Client: The target is a bacterial HicB-like antitoxin of toxin-antitoxin system domain-containing protein: MAKQRKLHVLEYELAVKVNKDPSGGFVAKSLVWKDCYAQGDTIDEVTNEIASVAASLIELYKEEGLTIPLKEKKTSKAIFRIPVYTS

The starting binder is a nanobody: QLQLVETGGGLVKPGGSLRLSCVVSGFNIRLFGFAWVRQAPGKELEWVSSIIGVTGSTYYEDSVKGRFTISTDNAKNTLYLQMSSLKPEDTAVYYCARAGYPRSLEGADHWGQGTQVTVSS

Consultant: All structures and binding outcomes here are computed predictions, not laboratory measurements.

Client: Numbering each chain sequentially, would the binder replacement Val54Tyr hypothetically make binding worse or better?

Consultant: Worse, by prediction. Val54, in CDR2, rests against the target's helical Ser56, Leu57 and Leu60. With tyrosine, no reliable bound arrangement emerges, perhaps because the ring is too large. The starting design remains the baseline.

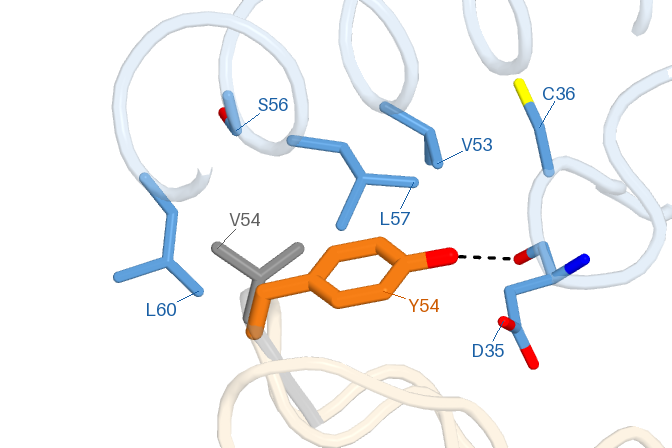
Val54Tyr, with the old side chain gray, the new one orange, and target residues including Ser56, Leu57 and Leu60 blue. Each close-up shows one of several predicted models, with close polar atoms joined by dashes; the text follows the consensus of the predictions, so the two can differ.

Client: Consider Gly33Lys. Does it raise, lower or preserve binding?

Consultant: It lowers predicted binding. Gly33, in CDR1, hydrogen-bonds through its backbone to the target's Asp35. The variant has no dependable placement, suggesting that this close approach leaves no room for lysine, despite its complementary charge.

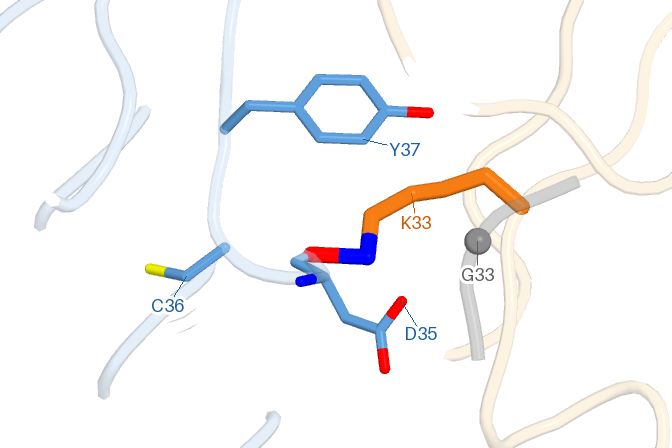
Gly33Lys beside target Asp35, Cys36 and Tyr37.

Client: What is your best estimate: does Tyr59Ile strengthen, weaken or preserve binding?

Consultant: Preserves it, by this estimate. CDR2's Tyr59 lies against the target's Tyr37, Ala38 and Gln39. Isoleucine loses only Ala38, while binder Leu31 gains a backbone hydrogen bond to target Tyr61. The ring seems dispensable, but the baseline stays.

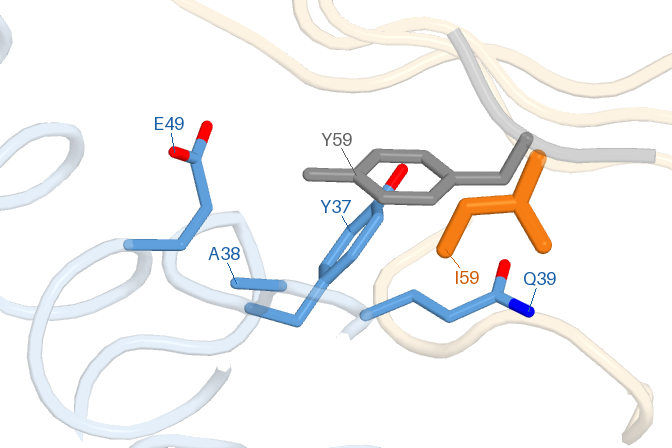
Tyr59Ile with target Tyr37, Ala38 and Gln39.

Client: Does Ile52Asn impair binding?

Consultant: Yes, predicted binding is impaired. Ile52, in CDR2, touches the target's Tyr37 and Val53. Short, polar asparagine may give up that hydrophobic packing without compensation, though its own contacts are uncertain.

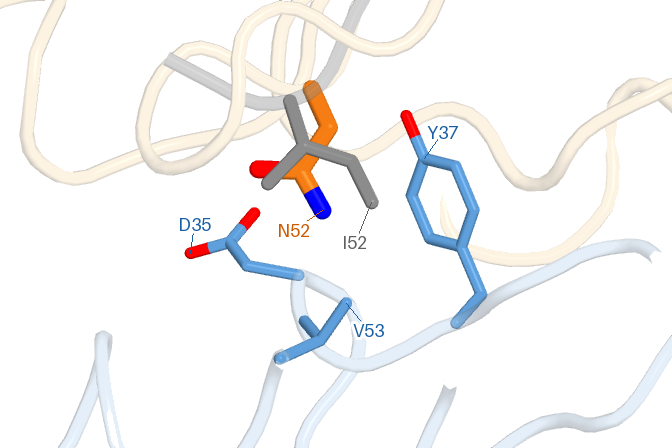
Ile52Asn near target Asp35, Tyr37 and Val53.

Client: Categorise Gly33Met+Val54Ser: affinity-enhancing, affinity-reducing or affinity-neutral.

Consultant: Affinity-reducing, as modelled, with no convincing complex. Methionine may crowd the backbone bond to target Asp35, and serine offers the target's Leu57 and Leu60 less nonpolar surface. This round cannot separate the two effects.

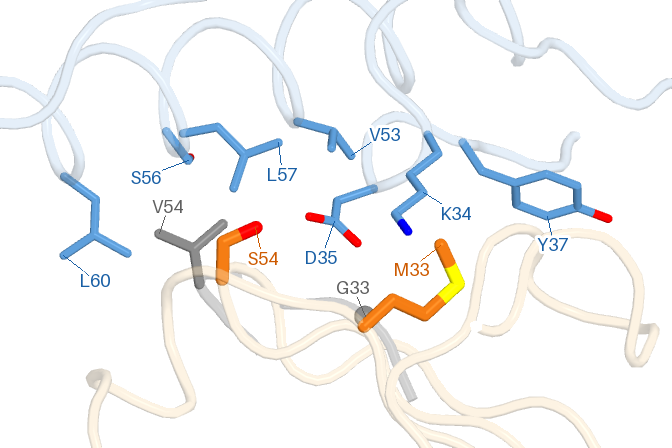
Gly33Met+Val54Ser with target Asp35, Ser56, Leu57 and Leu60.

Client: Hypothetically, would Leu31Met+Val54Thr make binding worse or better?

Consultant: Worse, by prediction. CDR1's Leu31 nestles among the target's Leu60, Tyr61 and Leu66, beside the patch that binder Val54 covers. Flexible methionine or threonine's hydroxyl could unsettle this hydrophobic packing, but the variant's placement is too uncertain to say which.

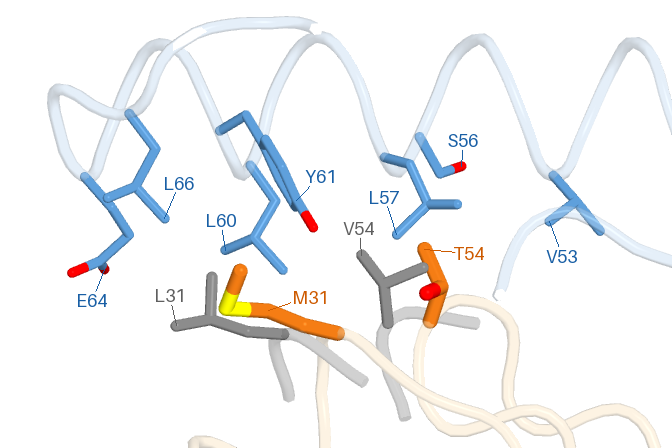
Leu31Met+Val54Thr with target Leu57, Leu60, Tyr61 and Leu66.

Client: Consider Arg30Trp. Does it raise, lower or preserve binding?

Consultant: It lowers expected binding. Arg30, in CDR1, leans on the target's Leu60. Tryptophan yields no trustworthy arrangement, so a rigid ring may fit less well than arginine's flexible chain, even beside a leucine.

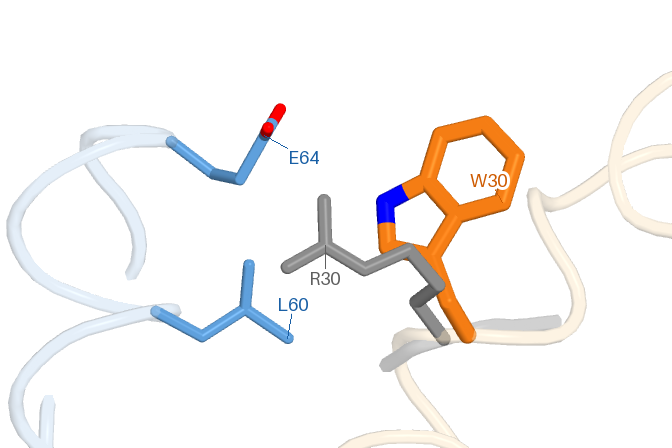
Arg30Trp beside target Leu60 and Glu64.

Client: Would you estimate that Gly33Tyr strengthens, weakens or preserves binding?

Consultant: Weakens, by this estimate. As with lysine, the binder finds no clear seat. Two quite different side chains faring alike suggests that bulk itself obstructs the backbone's approach to target Asp35.

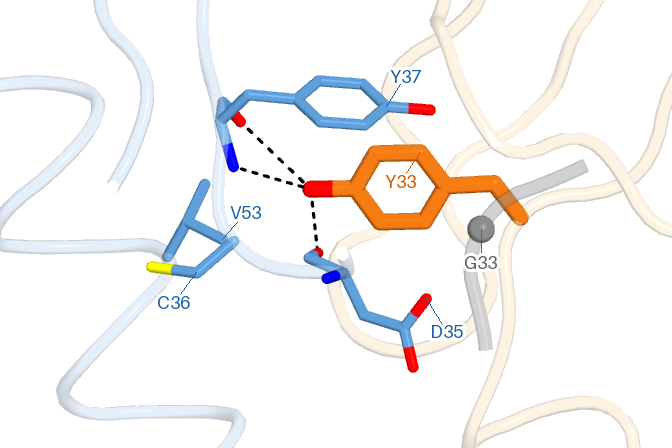
Gly33Tyr with target Asp35, Tyr37 and Val53.

Client: Does Arg30Phe+Gly100Trp impair binding?

Consultant: Yes, severely, in the prediction. In the baseline, Arg30 meets target Leu60, and the backbone of CDR3's Gly100 hydrogen-bonds to target Tyr37. Either new ring could disrupt those contacts, but neither is tested alone, and no credible complex shows what replaces them.

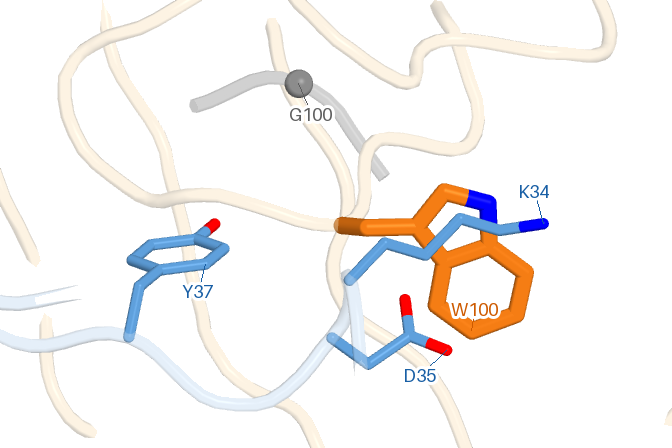
Gly100Trp, overlaid on the baseline's pose, with target Lys34, Asp35 and Tyr37.

Client: Categorise Ala99Leu: affinity-enhancing, affinity-reducing or affinity-neutral.

Consultant: Affinity-neutral, as computed. Ala99, in CDR3, only grazes the target's Lys34 and Asp35, and leucine merely brushes its Tyr37. The extra bulk seems tolerated but unproductive, and the baseline keeps alanine.

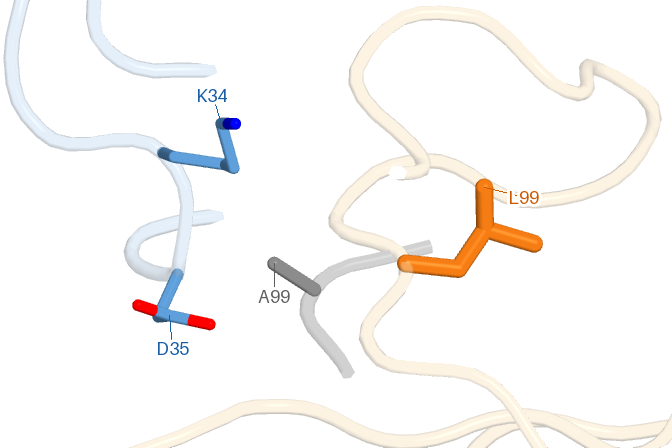
Ala99Leu near target Lys34 and Asp35.

Client: Hypothetically, would Gly33Tyr+Ile52His make binding worse or better?

Consultant: Far worse, by prediction, with no settled arrangement. Gly33Tyr alone costs less, so histidine appears to add harm. Its polar ring may be a poor substitute for isoleucine against the target's Tyr37 and Val53.

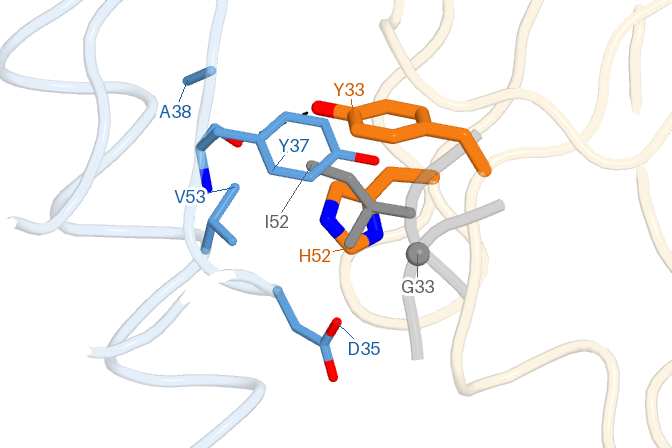
Gly33Tyr+Ile52His with target Asp35, Tyr37 and Val53.

Client: Consider Val54Met. Does it raise, lower or preserve binding?

Consultant: It lowers predicted binding sharply. Methionine is hydrophobic too, yet the variant cannot be placed reliably. Together with tyrosine's result, this suggests that the target helix around Leu57 prefers valine's compact shape.

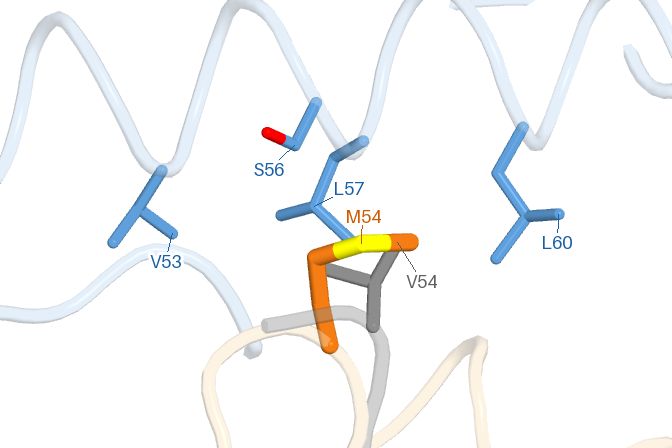
Val54Met with target Val53, Ser56, Leu57 and Leu60.

Client: By your best estimate, does Phe34Met+Arg98Glu strengthen, weaken or preserve binding?

Consultant: Weakens, by this estimate. CDR1's Phe34 hardly reaches target Tyr37, and CDR3's Arg98 just skims target Lys34. Those slight contacts don't explain the loss, and the new ones are uncertain. Altered loop support or a negative charge near target Asp35 might contribute.

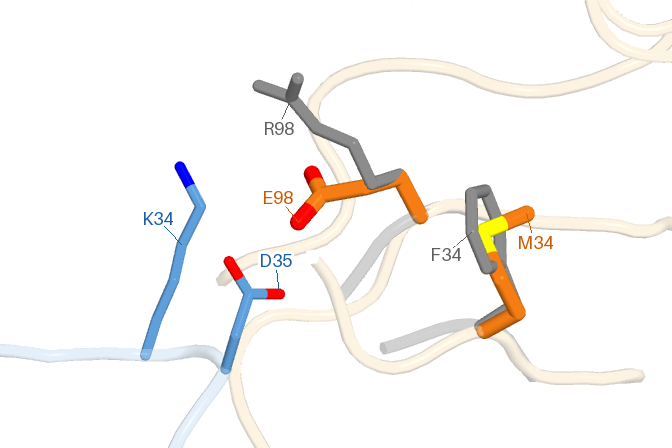
Phe34Met+Arg98Glu, overlaid on the baseline's pose, with target Lys34 and Asp35.

Client: Does Ser57Arg+Gly100Pro impair binding?

Consultant: No, it improves predicted binding, and both replacements enter the baseline. In CDR2, Ser57's hydrogen bond to target Glu49 gives way to a glancing arginine contact with target Gln39. Proline trades glycine's backbone bond to target Tyr37 for packing against the target's loop residues Lys34 and Asp35.

Elsewhere, binder Asn28 gains a hydrogen bond to target Glu64, while binder Ile52 and Thr55 lose their packing. Proline may stiffen CDR3 and shift how the binder sits, but neither replacement can take the credit alone.

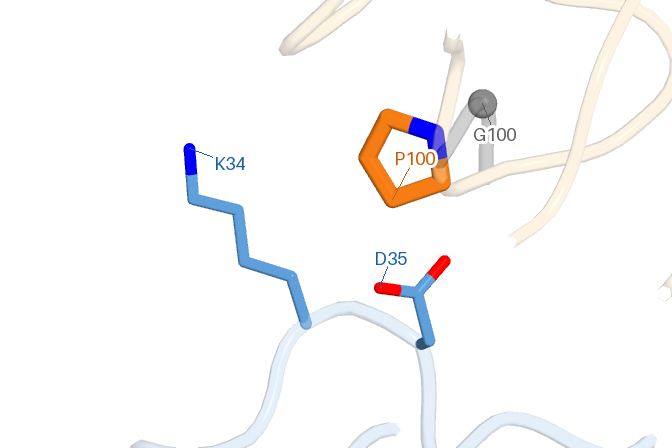
Gly100Pro beside target Lys34 and Asp35.

Client: Categorise Ile52Gln: affinity-enhancing, affinity-reducing or affinity-neutral.

Consultant: Affinity-enhancing, as modelled, so it joins the baseline. Ile52 by now has no steady partner, whereas glutamine hydrogen-bonds to the backbone of Tyr37 in a target strand. Its amide reaches farther than asparagine's, which may matter, although that earlier round has a different baseline, with isoleucine packing still to lose.

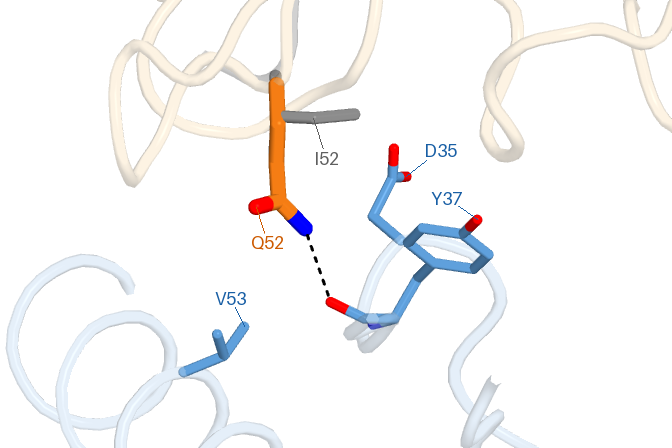
Ile52Gln with target Asp35, Tyr37 and Val53.

Client: Hypothetically, would Asn28Tyr+Gly33Lys make binding worse or better?

Consultant: Far worse, by prediction, without a dependable complex. The pair threatens two CDR1 hydrogen bonds, from Asn28 to target Glu64 and from Gly33 to target Asp35. Lysine already harms the starting design, while tyrosine's share is unknown.

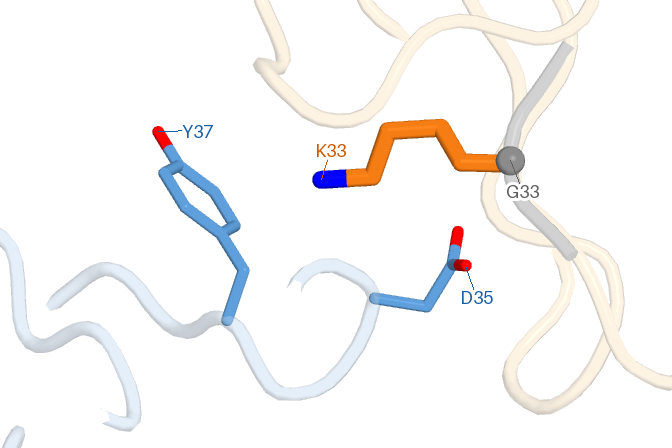
Gly33Lys, overlaid on the baseline's pose, with target Asp35 and Tyr37.

Client: Consider Phe32Tyr. Does it raise, lower or preserve binding?

Consultant: It preserves expected binding. Either ring at this CDR1 position rests against target Asp35, and the hydroxyl apparently adds little. The baseline keeps phenylalanine.

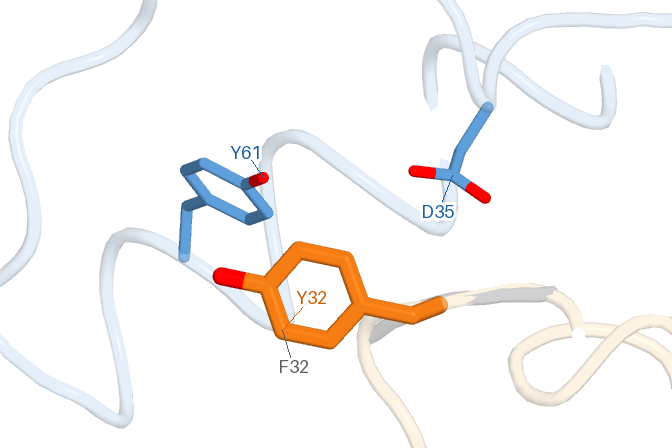
Phe32Tyr with target Asp35 and Tyr61.

Client: Could you estimate whether Ser104Thr strengthens, weakens or preserves binding?

Consultant: Strengthens, by this estimate, and it is carried forward. Neither residue at this CDR3 position steadily touches the target, so direct contact doesn't explain the gain. Elsewhere, binder Leu31 regains packing against target Leu66, and binder Arg98 forms a salt bridge with target Asp35. Threonine's branching may act through loop shape.

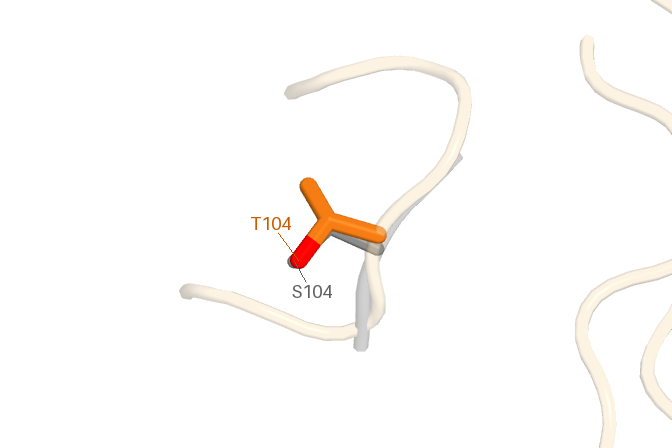
Ser104Thr, with no target residue close enough to be drawn.

Client: Does Asn28Ser impair binding?

Consultant: No, predicted binding is left about intact. Asn28 hydrogen-bonds to the target's helical Glu64, which the shorter serine scarcely reaches, so that bond seems to contribute little. The baseline is unchanged.

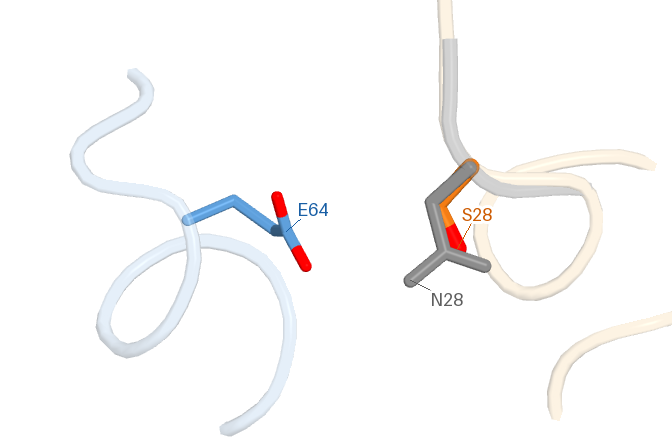
Asn28Ser beside target Glu64.

Client: Which design is best overall?

Consultant: The one carrying Ile52Gln+Ser57Arg+Gly100Pro+Ser104Thr. It is predicted to bind far better than the start, with moderate confidence in its interface. Its sequence is: QLQLVETGGGLVKPGGSLRLSCVVSGFNIRLFGFAWVRQAPGKELEWVSSIQGVTGRTYYEDSVKGRFTISTDNAKNTLYLQMSSLKPEDTAVYYCARAPYPRTLEGADHWGQGTQVTVSS

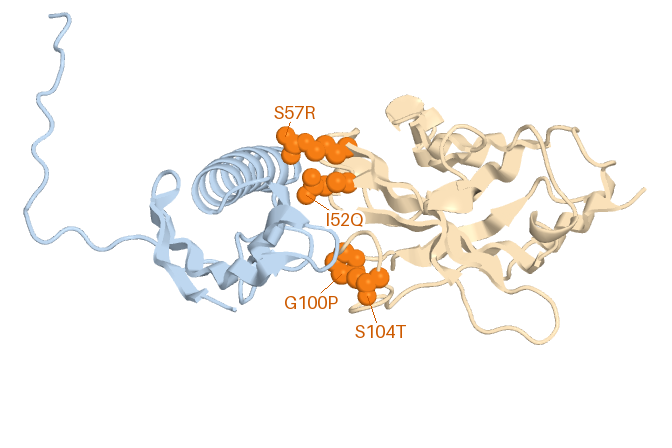
The whole final complex, with the target pale blue, the binder pale orange, and side chains that differ from the start as orange spheres.

Client: What does this target want from a binder?

Consultant: The predictions favor a close fit around the target's Lys34, Asp35 and Tyr37. The binder supplies Gly33 for a backbone hydrogen bond, an aromatic ring at 32, and packing from Pro100, Tyr101 and Pro102. In the best design, its Gln52 bonds to the backbone of both target Asp35 and Tyr37.

On the target's hydrophobic helix, they favor modest aliphatic side chains: binder Leu31 against Leu60 and Tyr61, and binder Val54 against Ser56 and Leu57. Complementary charges complete the modelled interface, with binder Arg57, Arg98 and Glu106 pairing with target Glu49, Asp35 and Lys29 respectively. Away from the contact surface, they prefer threonine to serine at binder position 104.

Binder positions 28, 59 and 99 tolerate some change. The predictions argue against bulky side chains at 33, larger residues at 54 and tryptophan at 30, and less certainly against polar residues at 54, which appear only in pairs.